The target is a protein-L-isoD(D-D) O-methyltransferase from Bacillaceae: MSFLDCSLGLGSDSIVASFIVGESGSVTGIEARPELAYLVKTGLKEWDSGIEAINKAMDKIEVLQGYSLEFLEAKEDNSVDCVYFDPMFDESILESDGIRGLTHFAVYDGLSQELIEHAYRVARKRVVLKDHFRSSRFDDFGFEVYRRKTAKFHFGVIEKE

The starting design is a minibinder of 63 residues: MKFKGLSKSLQKRMRKKFVKTPKDDAGEFIEILQRDDDDKKKYKEMRKELKEIIEEFEKNLNQ

Modelled complex:
Amino acid sequence: MSFLDCSLGLGSDSIVASFIVGESGSVTGIEARPELAYLVKTGLKEWDSGIEAINKAMDKIEVLQGYSLEFLEAKEDNSVDCVYFDPMFDESILESDGIRGLTHFAVYDGLSQELIEHAYRVARKRVVLKDHFRSSRFDDFGFEVYRRKTAKFHFGVIEKE
Amino acid sequence: MKFKGLSKSLQKRMRKKFVKTPKDDAGEFIEILQRDDDDKKKYKEMRKELKEIIEEFEKNLNQ
Repeated sequence: MSFLDCSLGLGSDSIVASFIVGESGSVTGIEARPELAYLVKTGLKEWDSGIEAINKAMDKIEVLQGYSLEFLEAKEDNSVDCVYFDPMFDESILESDGIRGLTHFAVYDGLSQELIEHAYRVARKRVVLKDHFRSSRFDDFGFEVYRRKTAKFHFGVIEKE
Repeated sequence: MKFKGLSKSLQKRMRKKFVKTPKDDAGEFIEILQRDDDDKKKYKEMRKELKEIIEEFEKNLNQ
């Protein structure tokens, strides 16, 4: 199972995915913000969580700096099992000190029809979106939502046959 | 346990985010990523293992 995280951020979702896909699987994370991509890439390689399974999961993750659309445009059809988006992730981290000026431009339009079309083309199995439960993006882009009654965030899926 | 070149406040938020996200979403990720695997027993074992590892990680963060 190959997993492409198009909004890596701090890498939490990618760590979970790396865990699940195991040693035979692969995880790649894309982050547009150069400073954050560098810090997370370094942290995934160097941070000792104290738990070997987490350290191994972190070490397997490949981090690419750049814009997801450009990477997806360059990828071949059906080359990645799962393509993943979490457009809401970036806001909670960059509201604090340290990375002033980058948050304003990063992700207001997070998803576009063009981005999802390329994600669908590249995906072998499915495209996955994590978003707020009230988000219109699930319907706007054709995601089937797996609603959880108590969760503020839902997952939507576009299956590829 | 420290990311080099980051403020202490940002490092704390990053560590907390690493723990909270896996706990909230692990079941959905297991289902979505392993959906094509017919081995339901594997799903149950993976959920249990991941939950135990996240719990151990949280314990280690409380220094």

The binder lays three helices against the target. Helix 1 runs past the target's Leu10, Ile15, Leu39 and Trp47. Helix 2 lies between the target's Val16 and Ile20 and a sheet bearing Phe155, bordered by lysines and arginines. Helix 3 covers the target's Phe19, Ile51 and Ile54.

All structures and binding outcomes here are computed, not measured. Each candidate is compared with the parent, the best design so far. Replaced residues belong to the binder, and the partners they touch belong to the target.

The first candidate is T21N/E28K/I53F. Thr21 touches Ser12, Glu28 pairs with Arg148 and rests on Phe155, and Ile53 meets Phe19, Ile51 and Ile54. Predicted affinity falls, and no reliable pose emerges. A lysine facing the target's arginine may contribute, as may crowding at position 53.

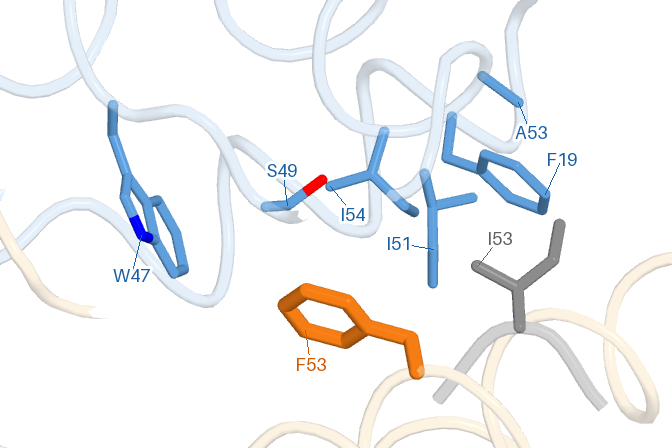
I53F near the target's Phe19, Ile51 and Ile54, with the old side chain gray, the new one orange and target residues blue. Dashes in these pictures mark polar contacts in a single prediction; the text follows the consensus of the predictions, so the two can differ.

F57M replaces a helix 3 ring lying against Trp47, Ser49 and Ile51. Predicted affinity rises, and this candidate becomes the parent. Methionine keeps those partners and adds Ile54, while the binder's Met14 gains Val40 and Leu44. Removing the rigid ring may let the helices settle more closely.

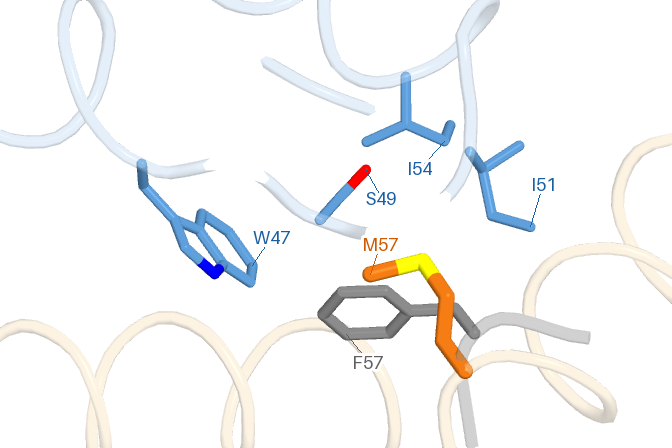
F57M beside the target's Trp47, Ser49, Ile51 and Ile54.

In S7R/R15K/R35K, Ser7 only grazes Leu39, Arg15 touches Trp47 and hydrogen-bonds to the Ser49 backbone, and Arg35 pairs with Glu159 near Arg126 and Tyr146. The candidate is predicted to bind much worse. Its placement is too uncertain to reveal which replacement is responsible.

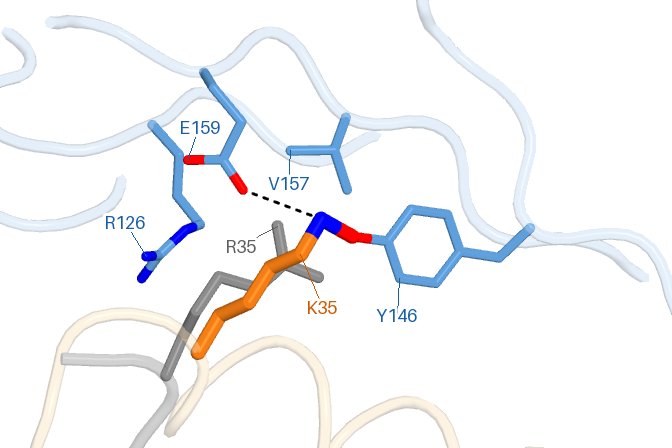
R35K among the target's Arg126, Tyr146 and Glu159.

R15Q/F29L/I53A revisits Arg15 and Ile53 and changes Phe29, which touches Phe3, Asp13, Val16, Tyr84 and Phe155. The modelled interface improves, and all three replacements are kept. Gln15 retains Trp47, Leu29 meets Val16, Ile20 and Phe155, and Ala53 retains Ile51 and Ile54. The binder's Asp25 gains a salt bridge to Arg148. Smaller side chains may ease the fit, although none is tested alone.

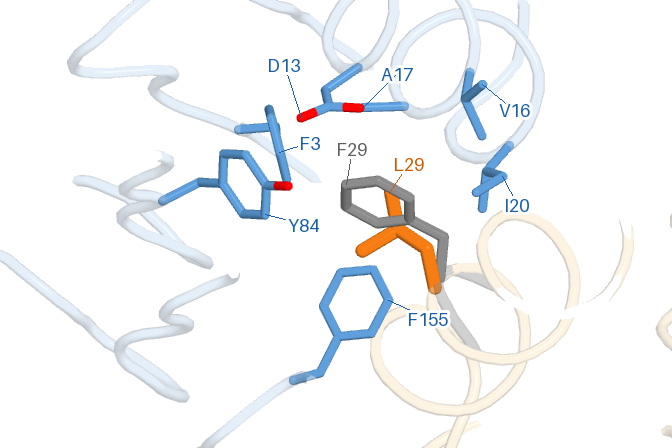
F29L with the target's Phe3, Val16, Ile20, Tyr84 and Phe155.

Next comes F18M/A26D/E31S. Phe18 lies against Ser12, Ile15 and Ile54, and its backbone hydrogen-bonds to Ser12. Ala26 brushes Val16, and Glu31 has no lasting partner. Predicted affinity decreases. Met18 keeps only Ile15, and neither Asp26 nor Ser31 makes a steady contact, so the missing ring is a plausible cause.

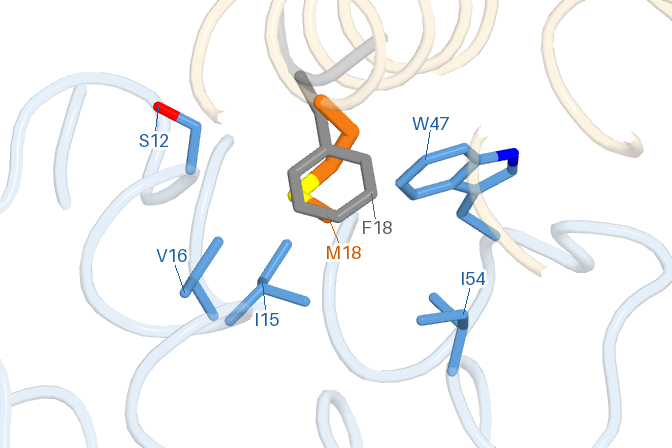
F18M near the target's Ser12, Ile15 and Ile54.

F18I changes that same ring alone. It is predicted to weaken binding. Isoleucine touches Ser12, Ile15 and Trp47 but loses Ile54 and the backbone hydrogen bond. Hydrophobicity alone seems insufficient here, and the reach and flat shape of phenylalanine probably matter.

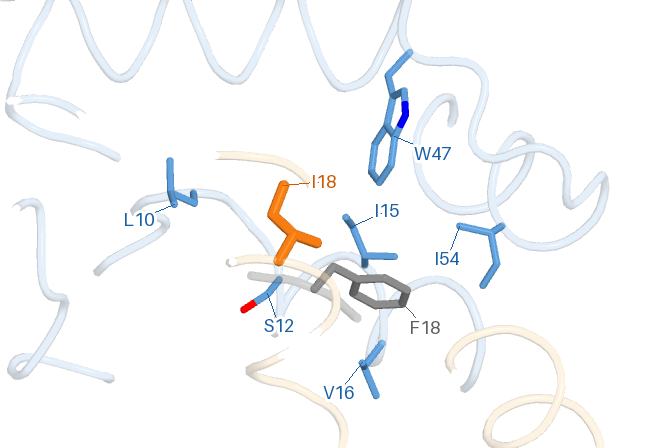
F18I with the target's Ser12, Ile15, Trp47 and Ile54.

K17H/F18M/E28H/A53L alters Phe18 along with Lys17, which touches the target's Leu10, Glu28 on Phe155, and Ala53 on Ile51 and Ile54. Predicted affinity falls sharply. His17 adds Ile93, His28 hydrogen-bonds to Arg148 and Leu53 adds Phe19, but Met18 again holds only Ile15. The binder's Asp24 and Asp25 also lose their bonds to Arg148. The added contacts apparently cannot offset these losses.

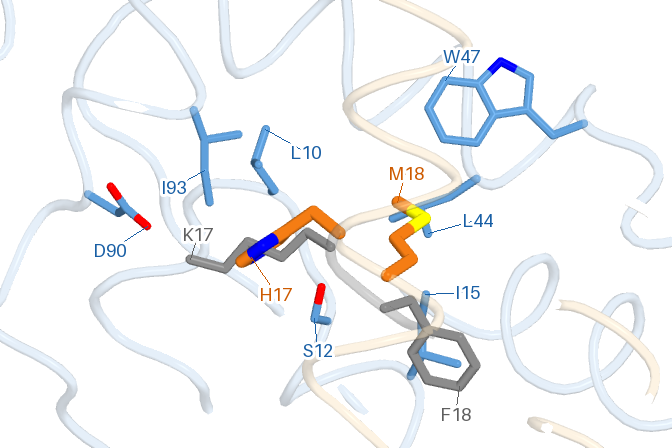
F18M and K17H near the target's Leu10, Ser12, Ile15 and Ile93.

In M1F/F3Y/L10T/F18A, Met1 has no steady partner and the binder's Phe3 skims Leu39. The binder's Leu10 nestles against the target's Leu10, Leu36 and Leu39, and Phe18 covers Ile15 and Ile54. The modelled interface deteriorates greatly. The binder shifts, leaving Tyr3 on Tyr120, Thr10 scarcely touching Glu159 and Ala18 without a partner. Shrinking two hydrophobic anchors probably unseats helix 1.

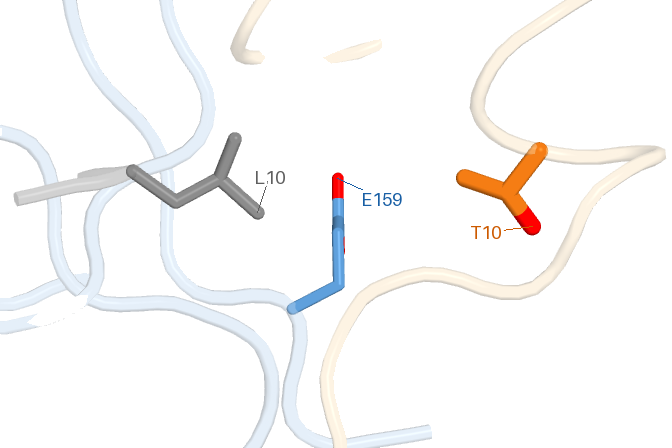
L10T near the target's Glu159, with the old binder superimposed on the new pose.

Q11R/D36T/L50F replaces Gln11, which touches Gly43 and hydrogen-bonds to Glu46, Asp36, which pairs with Lys125 and Arg126, and Leu50, which rests on Phe19. Predicted affinity decreases steeply. Arg11 forms a salt bridge with Glu46 and Phe50 adds Val16 and Ile54, but Thr36 loses both salt bridges. The lost charge, or a ring wedged under helix 3, may outweigh the gains.

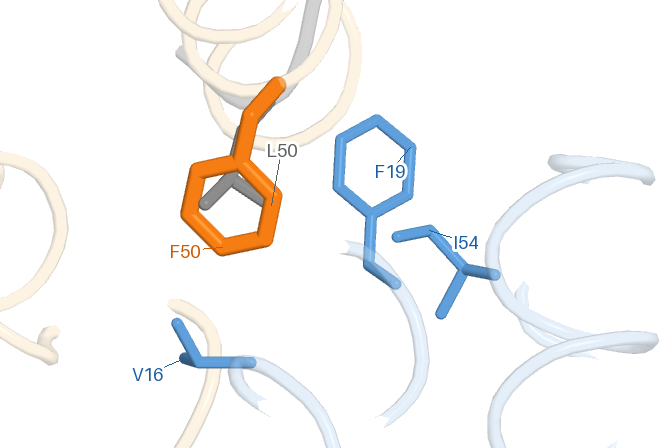
L50F against the target's Val16, Phe19 and Ile54.

In R35K/E56Q/M57A, Arg35 pairs with Glu159 and hydrogen-bonds to Tyr146, but also sits close to the like-charged Arg126. Glu56 touches Ile51, and Met57 touches Ser49, Ile51 and Ile54. This candidate is predicted to bind better and becomes the parent. Lys35 keeps Glu159 without the close approach to Arg126, and Gln56 keeps Ile51. Ala57 makes little contact, while the binder's Asn60 gains a hydrogen bond to the Ser49 backbone. Reduced repulsion and less bulk may both help. R35K also appeared in S7R/R15K/R35K, so its companions evidently matter.

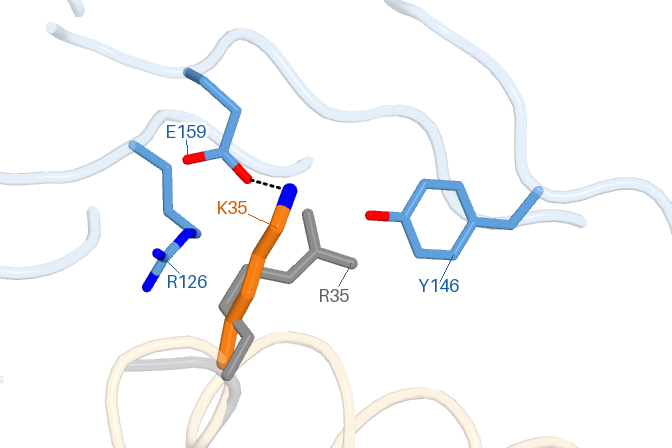
R35K beside the target's Arg126, Tyr146 and Glu159.

L6W enlarges a residue touching Leu39 and Ile99. Predicted affinity is essentially unchanged, and the parent stays. Tryptophan keeps Ile99, adds Glu35 and Leu102 and hydrogen-bonds to the Gly98 backbone, but gives up Leu39. The binder's Glu28 also loses a salt bridge to Arg148, so gains and losses may cancel.

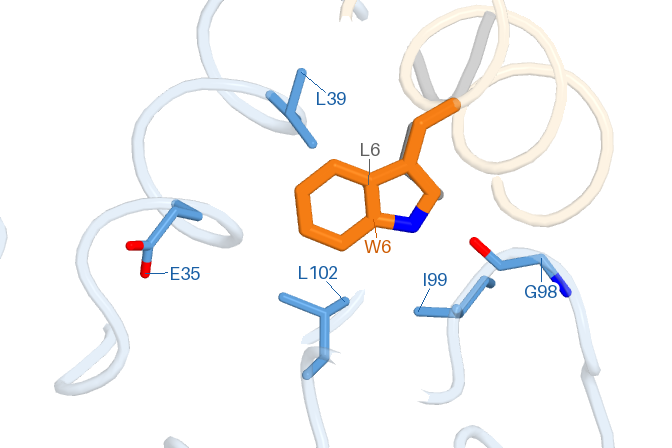
L6W with the target's Glu35, Leu39, Gly98, Ile99 and Leu102.

F3H/D24Y/Q56F/N60T changes Phe3 on Glu35, Asp24 lightly touching Thr150, Gln56 on Ile51, and Asn60 with its bond to Ser49. The combination is predicted to weaken binding greatly and gives no dependable pose. There are therefore no new contacts to explain the result.

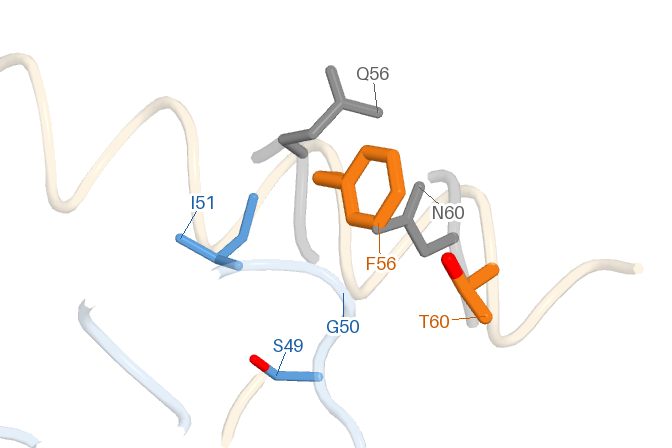
Q56F and N60T near the target's Ser49, Gly50 and Ile51.

L6V/L10V/L29I replaces three leucines. Leu6 touches Leu39 and Ile99, the binder's Leu10 touches the target's Leu10, Leu36 and Leu39, and Leu29 touches Val16, Ile20 and Phe155. Predicted affinity falls. Val6 makes only glancing contact, Val10 reaches just Leu39 and Ile99, and Ile29 trades Ile20 for Asp13 and Ala17. Valine is probably too short here, and all three new residues are β-branched, which suits a helix less well.

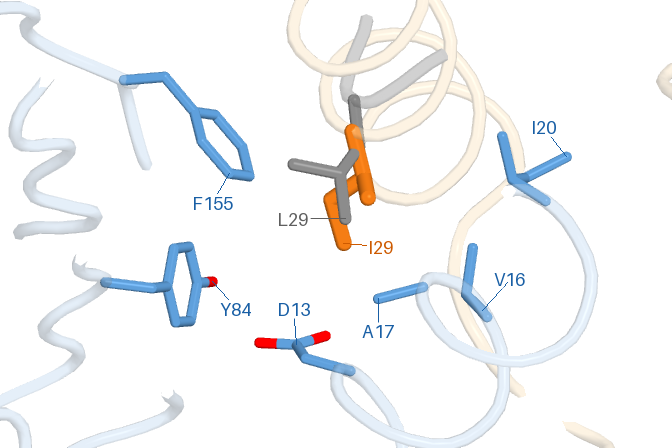
L29I among the target's Asp13, Val16, Ala17, Ile20 and Phe155.

D36E lengthens the acid paired with Lys125 and Arg126. The predicted affinity stays about level, so Asp36 is retained. Glutamate keeps the Arg126 salt bridge but only rests against Lys125, and it approaches the negative Glu159. Preserving the charge seems to be enough, with no benefit from extra length.

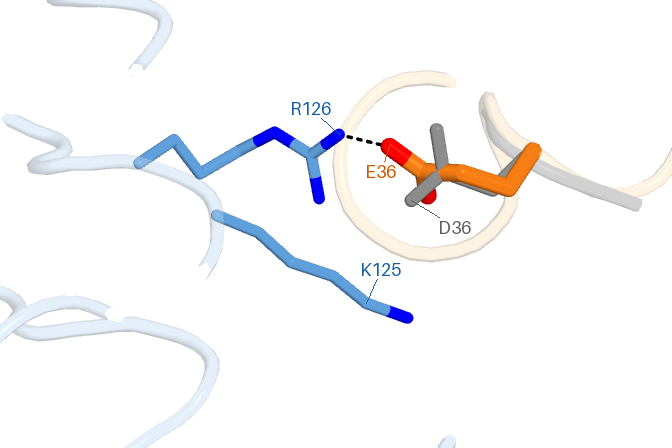
D36E beside the target's Lys125 and Arg126.

L10V/M14P/D36R/A57S alters the binder's Leu10 and Asp36 again, along with the lightly engaged Ala57 and with Met14, which touches the target's Leu10, Val40, Gly43 and Leu44. The candidate is predicted to bind far worse, with no trustworthy pose. Proline probably disrupts helix 1, and Arg36 would face two positive target residues.

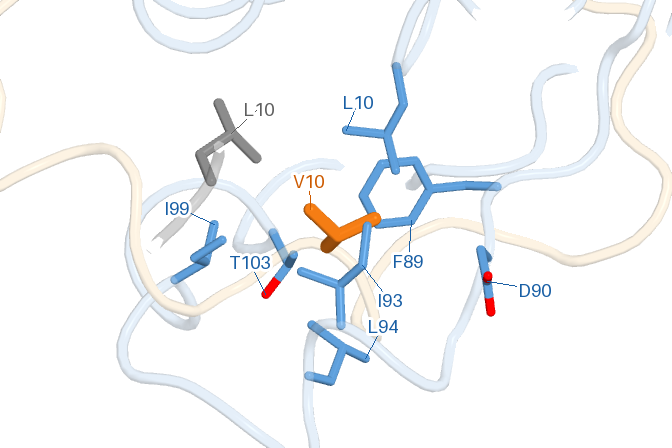
L10V near the target's Leu10, Ile93 and Ile99, with the variant superimposed on the earlier design's pose.

In R13V/L33P/E49N/L50V, Arg13 touches Ile93 and hydrogen-bonds to Ser96. Leu33 fills a pocket formed by the target's Met1, Phe3, Ala17, Ile20 and Cys82, while Glu49 skims Phe19 and Leu50 rests on it. Predicted affinity decreases drastically, and the binder's position becomes uncertain. Proline is the likeliest cause, since it could both distort helix 2 and leave the pocket unfilled.

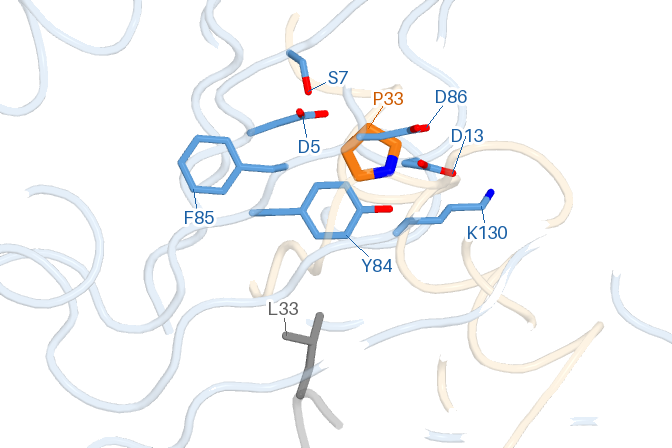
L33P near the target's Asp13, Tyr84 and Lys130, with the variant superimposed on the earlier design's pose.

M1P/E28D/I30V/Q34M changes the unengaged Met1 and Glu28, which pairs with Arg148 and touches Phe155. Ile30 and Gln34 both touch Ile20, and Gln34 also hydrogen-bonds to its backbone. Predicted affinity increases, and all four replacements pass to the new parent. Asp28 forms salt bridges with Arg147 and Lys149, and the binder's Glu31 also gains Arg147. Val30 and Met34 stay on Ile20, and Pro1 remains free. The rearranged charge pairs are a plausible source of the gain, though they are not isolated.

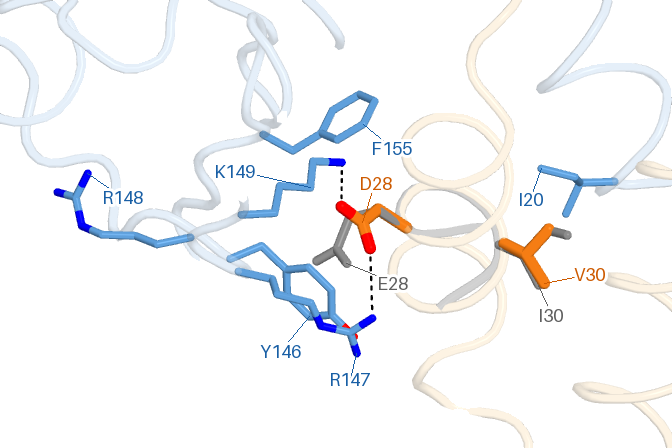
E28D and I30V with the target's Ile20, Arg147, Arg148, Lys149 and Phe155.

P1L/D28L/L50F/Q56R replaces the free Pro1, the salt-bridged Asp28, Leu50 on Phe19 and Ile20, and Gln56 on Ile51. The modelled interface deteriorates severely. Leu28 touches Arg148 and Phe155 but cannot pair with a charge, and the binder's Glu31 loses Arg147. Phe50 trades Ile20 for Val16, while Leu1 and Arg56 change little. The lost acid and the bulkier position 50 are both likely contributors.

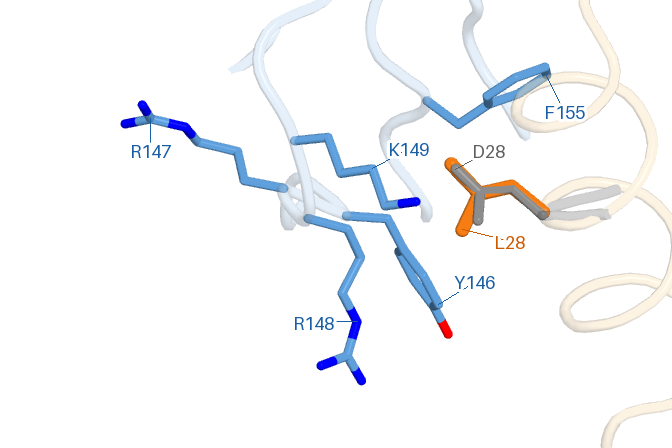
D28L near the target's Arg147, Arg148, Lys149 and Phe155.

The best design overall is the parent produced by M1P/E28D/I30V/Q34M: PKFKGLSKSLQKRMQKKFVKTPKDDAGDLVEILMKDDDDKKKYKEMRKELKEAIEQAEKNLNQ

Relative to the start, it carries M1P/R15Q/E28D/F29L/I30V/Q34M/R35K/I53A/E56Q/F57A. It is predicted to bind far better, and its interface is modelled with confidence.

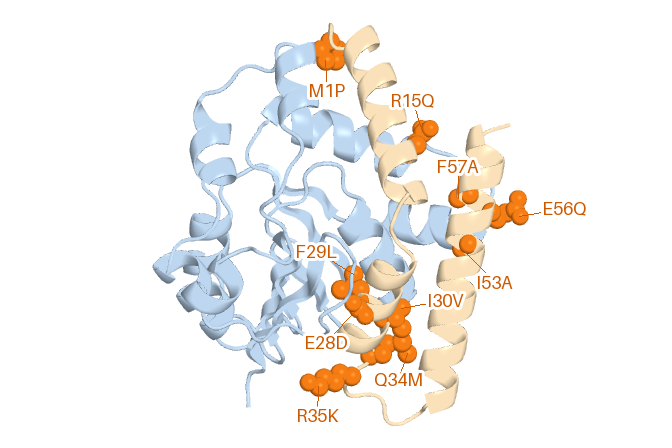
The whole final complex, with the target pale blue, the binder pale orange and side chains that differ from the start as orange spheres.

For this target, the predictions favor a hydrophobic core with acids along one edge. On binder helix 1, Leu10 and Met14 cover the surface around the target's Leu36, Leu39 and Val40, and Phe18 spans Ile15, Trp47 and Ile54. On helix 2, Leu29 sits between the target's Val16 and Phe155, Ile32 lies on the sheet, and Leu33 fills the pocket beside Ile20. Acids at binder positions 25, 28, 31 and 36 meet the target's Lys130, Lys149, Arg147, Lys125 and Arg126, while the binder's Lys35 pairs with Glu159. Helix 3 fares best with leucine at 50 and small residues at 53 and 57.

The predictions argue most directly against replacing Phe18. From combined replacements, they also caution against shortening the binder's Leu10, removing the negative charge at 28 or 36, adding bulk at 50 or 53, and putting proline within a helix.